Interviewer: The target is a DUF2764 family protein from Marinifilaceae.

Target sequence: MSTVYLTCSLPTLYYNQIAPISLAEFYEEAGAQLSERNFEKLKSTDLQDVNGRNVQARMNSFWDLERGLKADLAEVRKARKGGQTPNVHTLPKSFADKNPLEREKVLLKIQWDALGDLEFGETFSFTGVLVYKLKLQILERLDSFDVKKGRQVLASIVNPAKEKEIV

Starting minibinder: DEELFRLIASIFAQLVAIYPLIEEQGKEEGMDEEEIEEDTEDDYAEWARQQGILNEEEAERIVKLLLRLFLRLRQ

Modelled complex:
Amino acid sequence: MSTVYLTCSLPTLYYNQIAPISLAEFYEEAGAQLSERNFEKLKSTDLQDVNGRNVQARMNSFWDLERGLKADLAEVRKARKGGQTPNVHTLPKSFADKNPLEREKVLLKIQWDALGDLEFGETFSFTGVLVYKLKLQILERLDSFDVKKGRQVLASIVNPAKEKEIV
Amino acid sequence: DEELFRLIASIFAQLVAIYPLIEEQGKEEGMDEEEIEEDTEDDYAEWARQQGILNEEEAERIVKLLLRLFLRLRQ
Repeated sequence: MSTVYLTCSLPTLYYNQIAPISLAEFYEEAGAQLSERNFEKLKSTDLQDVNGRNVQARMNSFWDLERGLKADLAEVRKARKGGQTPNVHTLPKSFADKNPLEREKVLLKIQWDALGDLEFGETFSFTGVLVYKLKLQILERLDSFDVKKGRQVLASIVNPAKEKEIV
Repeated sequence: DEELFRLIASIFAQLVAIYPLIEEQGKEEGMDEEEIEEDTEDDYAEWARQQGILNEEEAERIVKLLLRLFLRLRQ
């Protein structure tokens, strides 16, 4: 009912593109359309929080995936310290060969694809709203990787005369 | 020399981008600051060595310097 109106009003999200709506704007729209109870459930659903904040049974498969990913990440860290090949079950076998930034991007893509599968047939439901929030958080995380700033900082240190900085 | 600078710039740019997340994740696992720094240094040094430009000792030294530089600038 109000969930259907909300889902119809939200712009489409595309992987690895700048989100057309901020999390704050999303909350404003959701707060206007959802019941108080569903809005509280929405706010308590967070990409980073896998521990028992499952407000929707339909989301169980996603949180099971998150726990499997965390277990594999712990195995990768342990295997690296021991000089061993990690025994991973959910992550691709080439995962440990990537640098930390690329590993995080791999994780986010896995999460995104799982949310896309879960969203199928749930477009107008509250599950669809929860998936939308999590996808928006993924896009915000991807956008936060500011590689250009790091290059600029290093360039200013190596060649300060060229930068004309007044600091 | 060009290839080396690109590797160094890449590592530093990545530290700027992802080290805050590495810290957050390490703290969740119960690691202190020194453990997080050492793990990050080891992780990036191994990756840097695999790029075929630096030997093991060079990779360790350069990554350690880059992380210390980043932490100084962040303060």

Designer: All structures and binding outcomes here come from a model's predictions, not from measurements.

Interviewer: What does L69E do in the binder's third helix?

Designer: It gives a poorer predicted binder. Leu69 rests against the target's Ile157, and glutamate keeps that contact, but a charged group probably makes a poor partner for a nonpolar side chain. The starting design remains the incumbent.

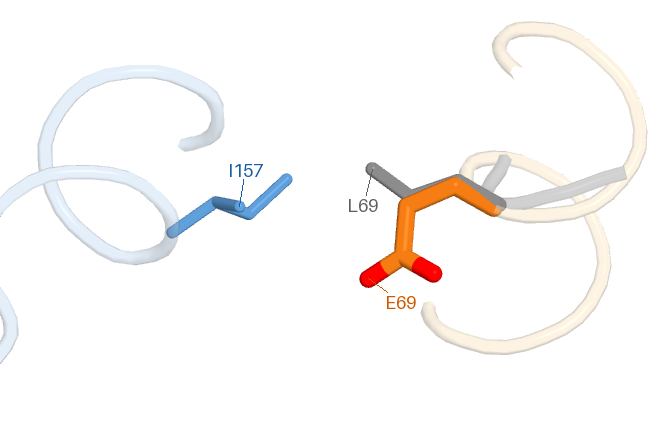
L69E beside target Ile157, with the old side chain gray, the new one orange and target residues blue. These views use one predicted model apiece and draw its polar contacts as dashes; the text counts only contacts that most of the models share.

Interviewer: And Q14M, in the first helix?

Designer: The calculation disfavors it. Gln14 touches target Leu101 and hydrogen-bonds to Asn99. Methionine lies against both and adds Pro100, but the extra packing apparently cannot replace the hydrogen bond.

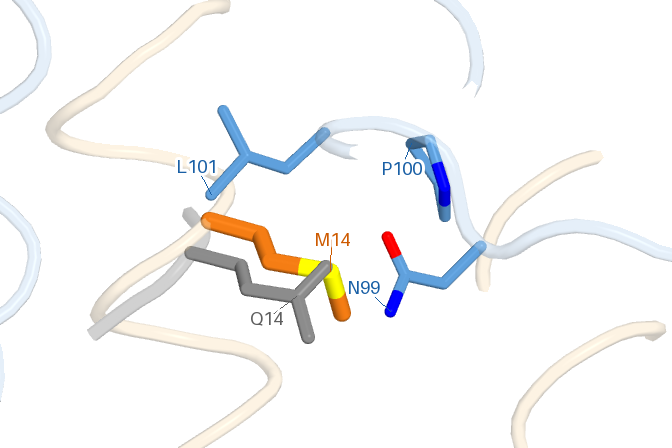
Q14M with target Asn99, Pro100 and Leu101.

Interviewer: What about A17E, a turn further along?

Designer: That variant is predicted to bind far more weakly. Ala17 sits against target Phe145, while glutamate also reaches Asp146. Crowding and repulsion between the acids are both plausible causes.

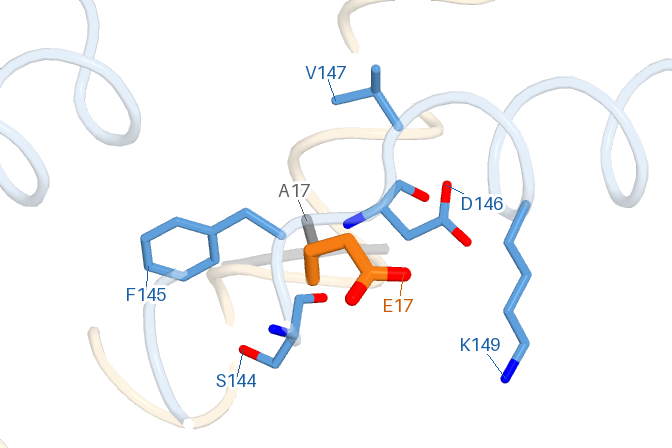
A17E near target Phe145 and Asp146.

Interviewer: How does L21Y+E29W fare, in the same helix?

Designer: The modelled interface improves, and this becomes the incumbent. Leu21 touches target Glu104 and Arg141; tyrosine keeps Arg141, meets Phe145 and hydrogen-bonds to Ser144. Trp29 trades a salt bridge with target Arg77 for packing against Leu73, Ala74 and Arg77. The binder's Glu24 also gains a salt bridge to target Arg141, and its Gln25 a hydrogen bond to Lys70. Broad rings seem to suit these partly nonpolar surfaces, though neither mutation can be credited alone.

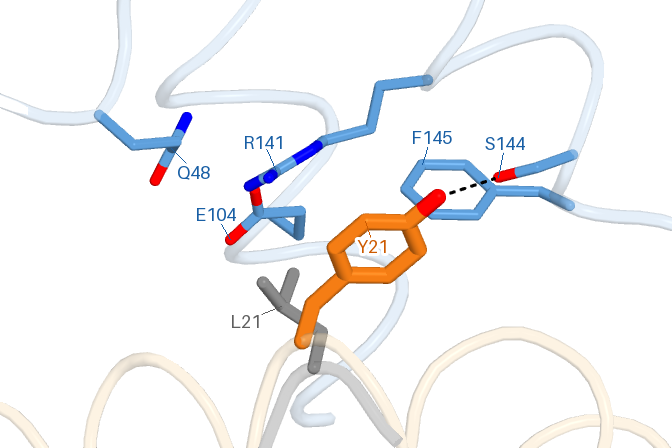
L21Y with target Arg141, Ser144 and Phe145.

Interviewer: What happens with A17Y on that background?

Designer: It is a much poorer predicted binder. Tyrosine adds target Ser144 to alanine's Phe145 contact, but the binder loses Gln14's hydrogen bond to target Asn99 and Val16's contact with Gly150. The ring may wedge the helix away.

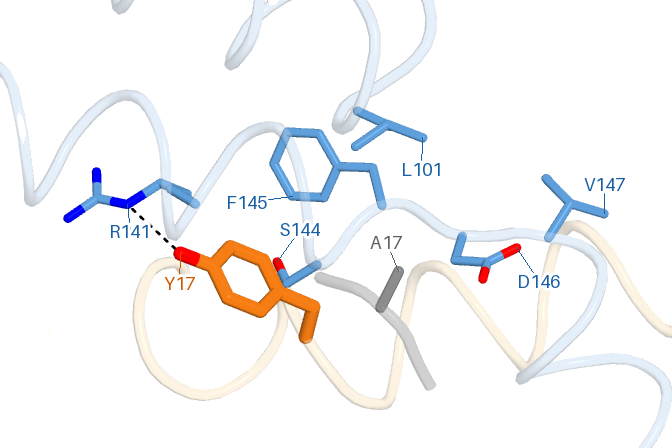
A17Y beside target Ser144 and Phe145.

Interviewer: And A17I+Q25R, both in the first helix?

Designer: The pair is predicted to bind worse. Ile17 extends beyond target Phe145 to Asp146 and Val147. Arg25 exchanges the hydrogen bond to target Lys70 for a Glu104 salt bridge and contact with Leu73. Meanwhile, binder Gln14 and Glu28 lose their polar links to target Asn99 and Lys70, which may outweigh the gains.

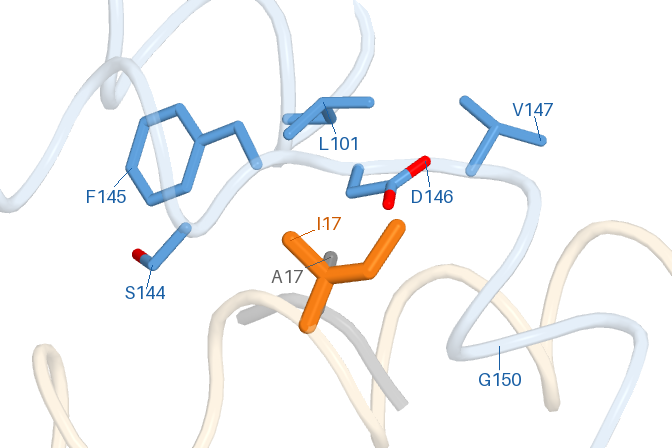
A17I with target Phe145, Asp146 and Val147.

Interviewer: What does D43S do in the second helix?

Designer: The modelled interface deteriorates. Asp43 forms salt bridges with target Arg80 and Arg103. Serine still touches Pro100 and hydrogen-bonds to Arg80, but the arginines probably favor a negative charge.

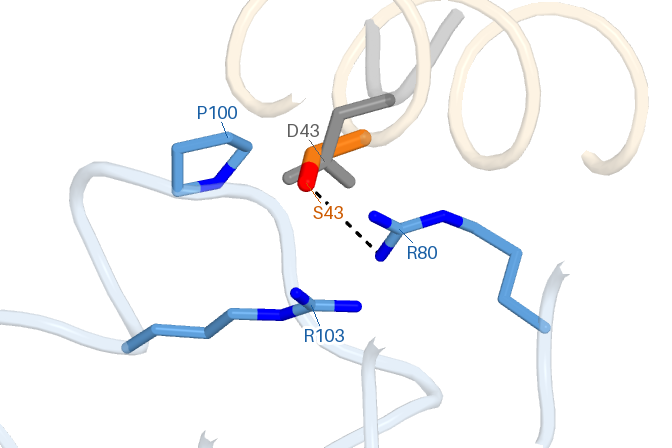
D43S with target Arg80, Pro100 and Arg103.

Interviewer: Back in the first helix, what about V16Y?

Designer: It is predicted to bind more tightly, so Tyr16 joins Tyr21 and Trp29 in the incumbent. Valine touches only target Gly150, whereas tyrosine covers Lys149, Gly150 and Val153. Binder Phe12 also reaches that glycine. Having no side chain, glycine likely leaves a shallow space that a ring can fill.

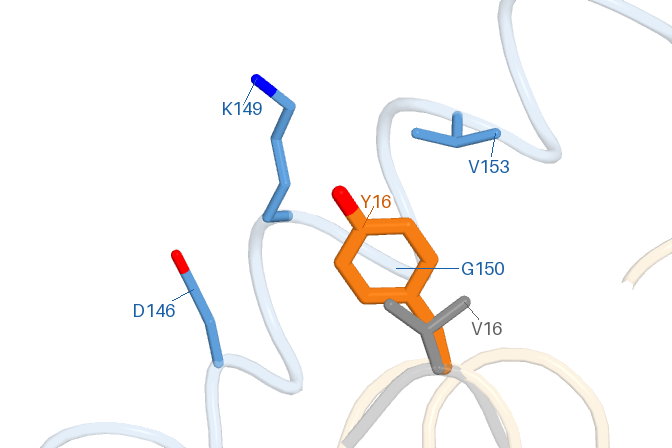
V16Y against target Lys149, Gly150 and Val153.

Interviewer: How does E28S, late in that helix, compare?

Designer: The calculation strongly disfavors it. Glu28's salt bridge to target Lys70 gives way to a hydrogen bond involving the backbone. Binder Tyr21 also loses its bond to target Ser144, and Trp29 its contact with Ala74. The charge pair may help seat this end of the helix.

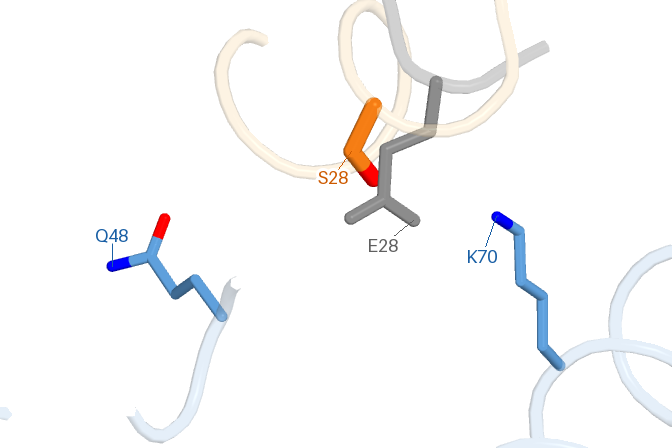
E28S with target Gln48 and Lys70.

Interviewer: What comes of Y16N?

Designer: Predicted binding is weaker. Asparagine retains target Gly150 but gives up Lys149 and Val153, which supports the idea that the ring's coverage matters.

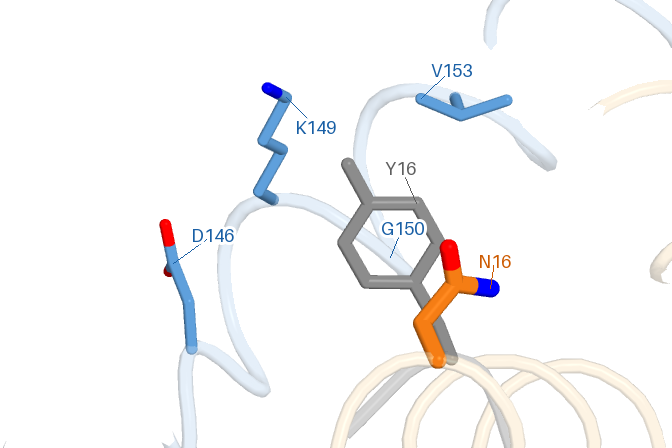
Y16N near target Lys149, Gly150 and Val153.

Interviewer: And A17I by itself?

Designer: It is a poorer predicted binder than the incumbent. Isoleucine keeps target Phe145 and adds Leu101, Asp146 and Val147, so more contact need not mean a better fit. With glutamate and tyrosine also disfavored, I infer that this position has little spare room.

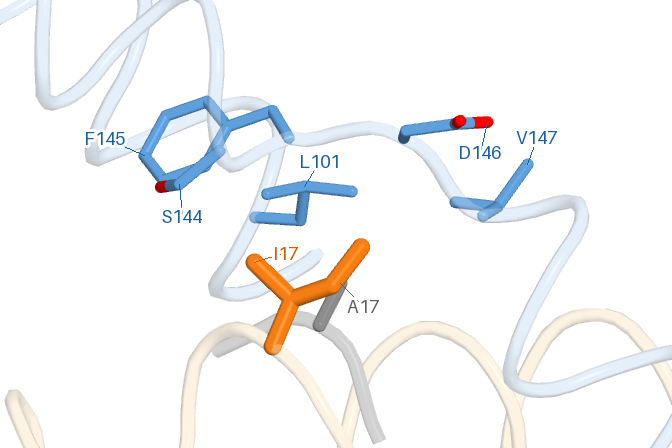
A17I among target Leu101, Phe145, Asp146 and Val147.

Interviewer: What about R6E+D43S?

Designer: This variant is disfavored by the calculation. In the first helix, Arg6 has no stable partner, while Glu6 pairs with target Arg151. However, Ser43 keeps just a hydrogen bond to target Arg80 in place of aspartate's salt bridges, and binder Glu28 loses its bridge to Lys70. The new charge pair apparently does not compensate.

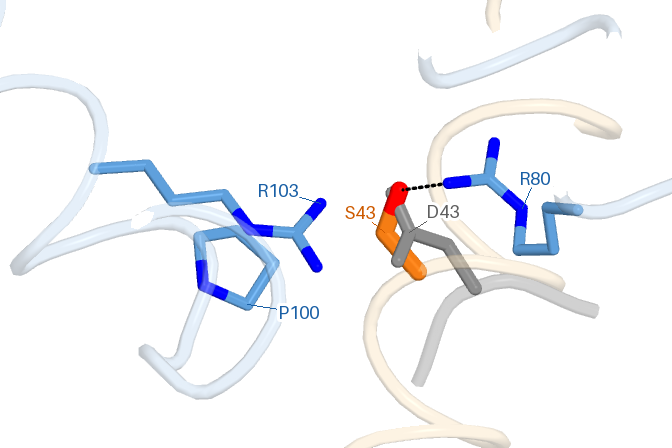
D43S beside target Arg80, Pro100 and Arg103.

Interviewer: How does A17I+Q25R fare now that Tyr16 is present?

Designer: The modelled interface deteriorates sharply. Ile17 again reaches target Asp146 and Val147, and Arg25 swaps the target's Lys70 for Glu104. Binder Glu24 loses its salt bridge to target Arg141. Since A17I alone costs less against the same incumbent, Q25R seems to add harm in this combination.

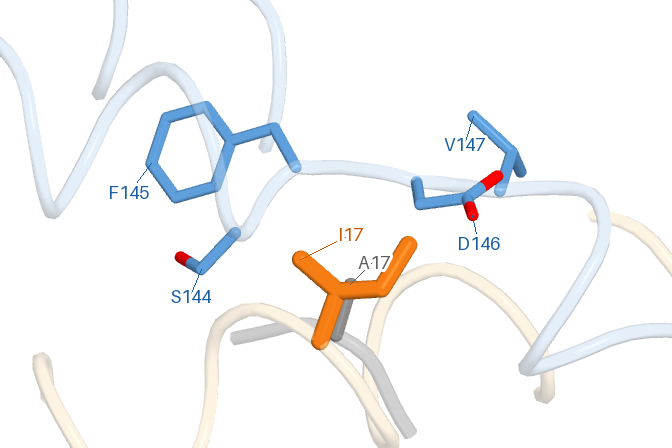
A17I near target Ser144, Phe145, Asp146 and Val147.

Interviewer: And A13F+D39N, across the first and second helices?

Designer: Together they are predicted to bind far worse. Ala13 nestles against target Val147, Gly150 and Arg151; phenylalanine adds Leu154 but may crowd the site. Asp39 forms salt bridges with target Arg77, Arg80 and Lys81, whereas neutral asparagine only hydrogen-bonds to Arg80. The bulk, the lost charge or both could be responsible.

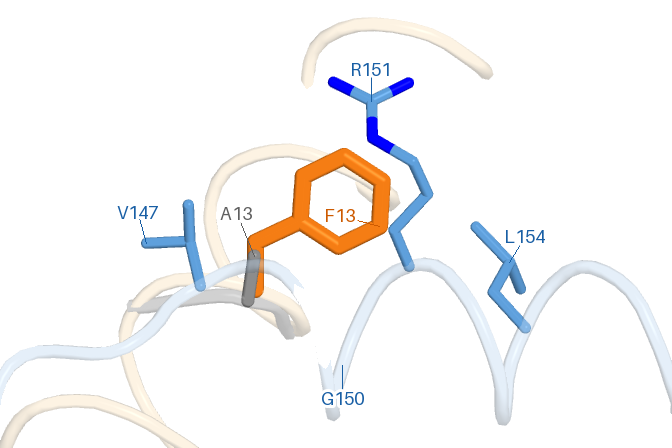
A13F with target Val147, Gly150, Arg151 and Leu154.

Interviewer: What does A13L+Y16R do?

Designer: It makes a poorer predicted binder. Neither new side chain holds a lasting contact, and binder Phe12 loses target Gly150 and Val153. Leucine may be too large, or arginine may be repelled by target Lys149; the variant does not separate these effects.

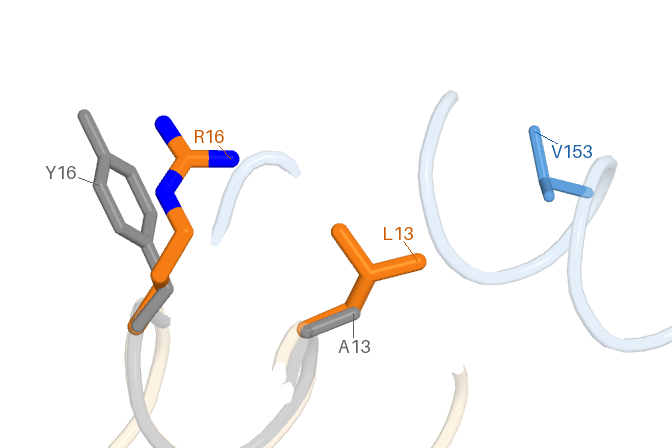
A13L+Y16R near target Val153, with the old binder laid onto the new pose.

Interviewer: What about I18L, in the middle of the first helix?

Designer: It is predicted to bind much more weakly. Ile18 lies against target Leu101 and Phe145, and leucine keeps both while adding Pro100 and Glu104. The contacts do not explain the drop, though the different branching may matter.

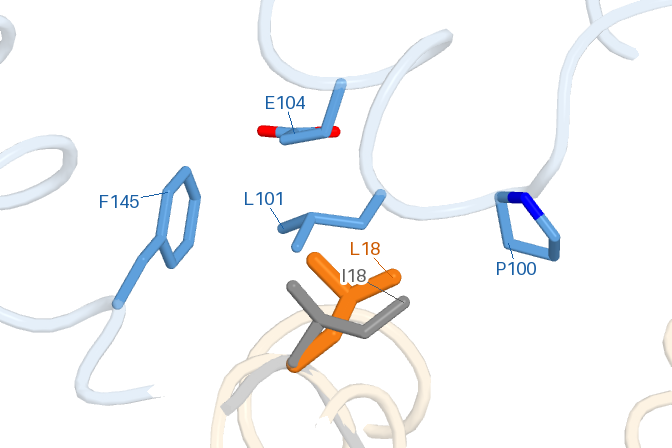
I18L among target Pro100, Leu101, Glu104 and Phe145.

Interviewer: And D43S alone, with Tyr16 in place?

Designer: The calculation disfavors it here too. A hydrogen bond to target Arg80 replaces the salt bridges to Arg80 and Arg103, and the Pro100 contact disappears. Every Ser43 variant also loses binder Tyr21's bond to target Ser144, suggesting effects beyond the local charge.

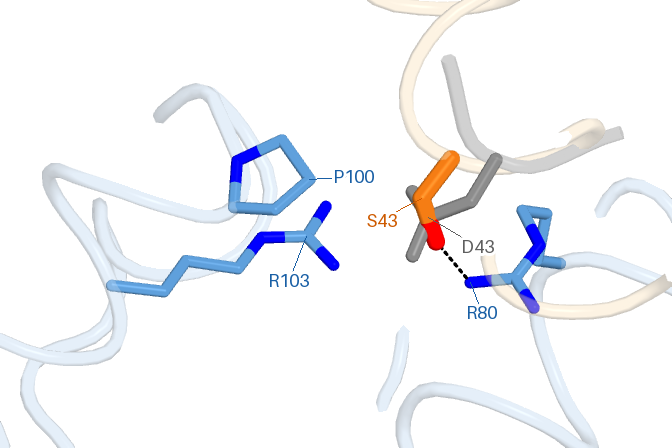
D43S near target Arg80, Pro100 and Arg103.

Interviewer: Which design comes out best overall?

Designer: The incumbent carrying V16Y+L21Y+E29W. It is a far better predicted binder than the start, and its interface is modelled with confidence.

Final sequence: DEELFRLIASIFAQLYAIYPYIEEQGKEWGMDEEEIEEDTEDDYAEWARQQGILNEEEAERIVKLLLRLFLRLRQ

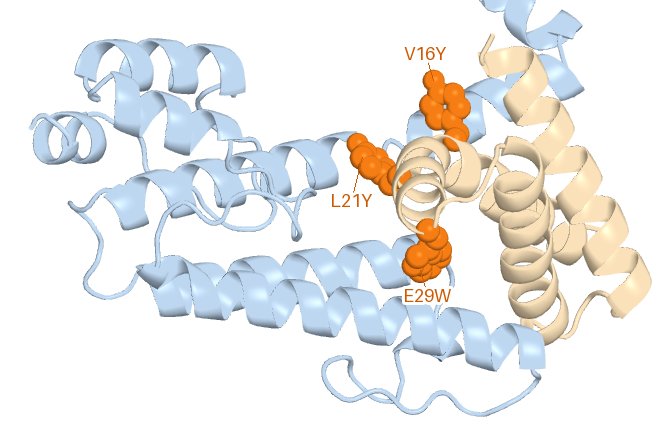
The final complex, with the target pale blue, the binder pale orange and the side chains changed by V16Y+L21Y+E29W as orange spheres.

Interviewer: What does this target want from a binder?

Designer: The predictions favor aromatic side chains along the binder's first helix. Tyr16 covers target Lys149, Gly150 and Val153. Tyr21 and Trp29, supported only as a pair, occupy the target's patches around Phe145 and Leu73 respectively. Alongside them, the calculation prefers a small Ala17 and a beta-branched Ile18 against target Phe145, and a hydrogen-bonding Gln14 at Asn99. Keeping binder Ala13 small also looks sensible, though that evidence comes from paired mutations.

Acidic residues are favored opposite the target's positive charges: binder Glu28 at Lys70, Asp43 at Arg80 and Arg103, and probably Asp39 at Arg77, Arg80 and Lys81. In the third helix, nonpolar Leu69 is preferred to glutamate beside target Ile157. The predictions argue against enlarging Ala17, neutralizing those acids, or swapping Ile18 for leucine, even when the replacement touches more of the target.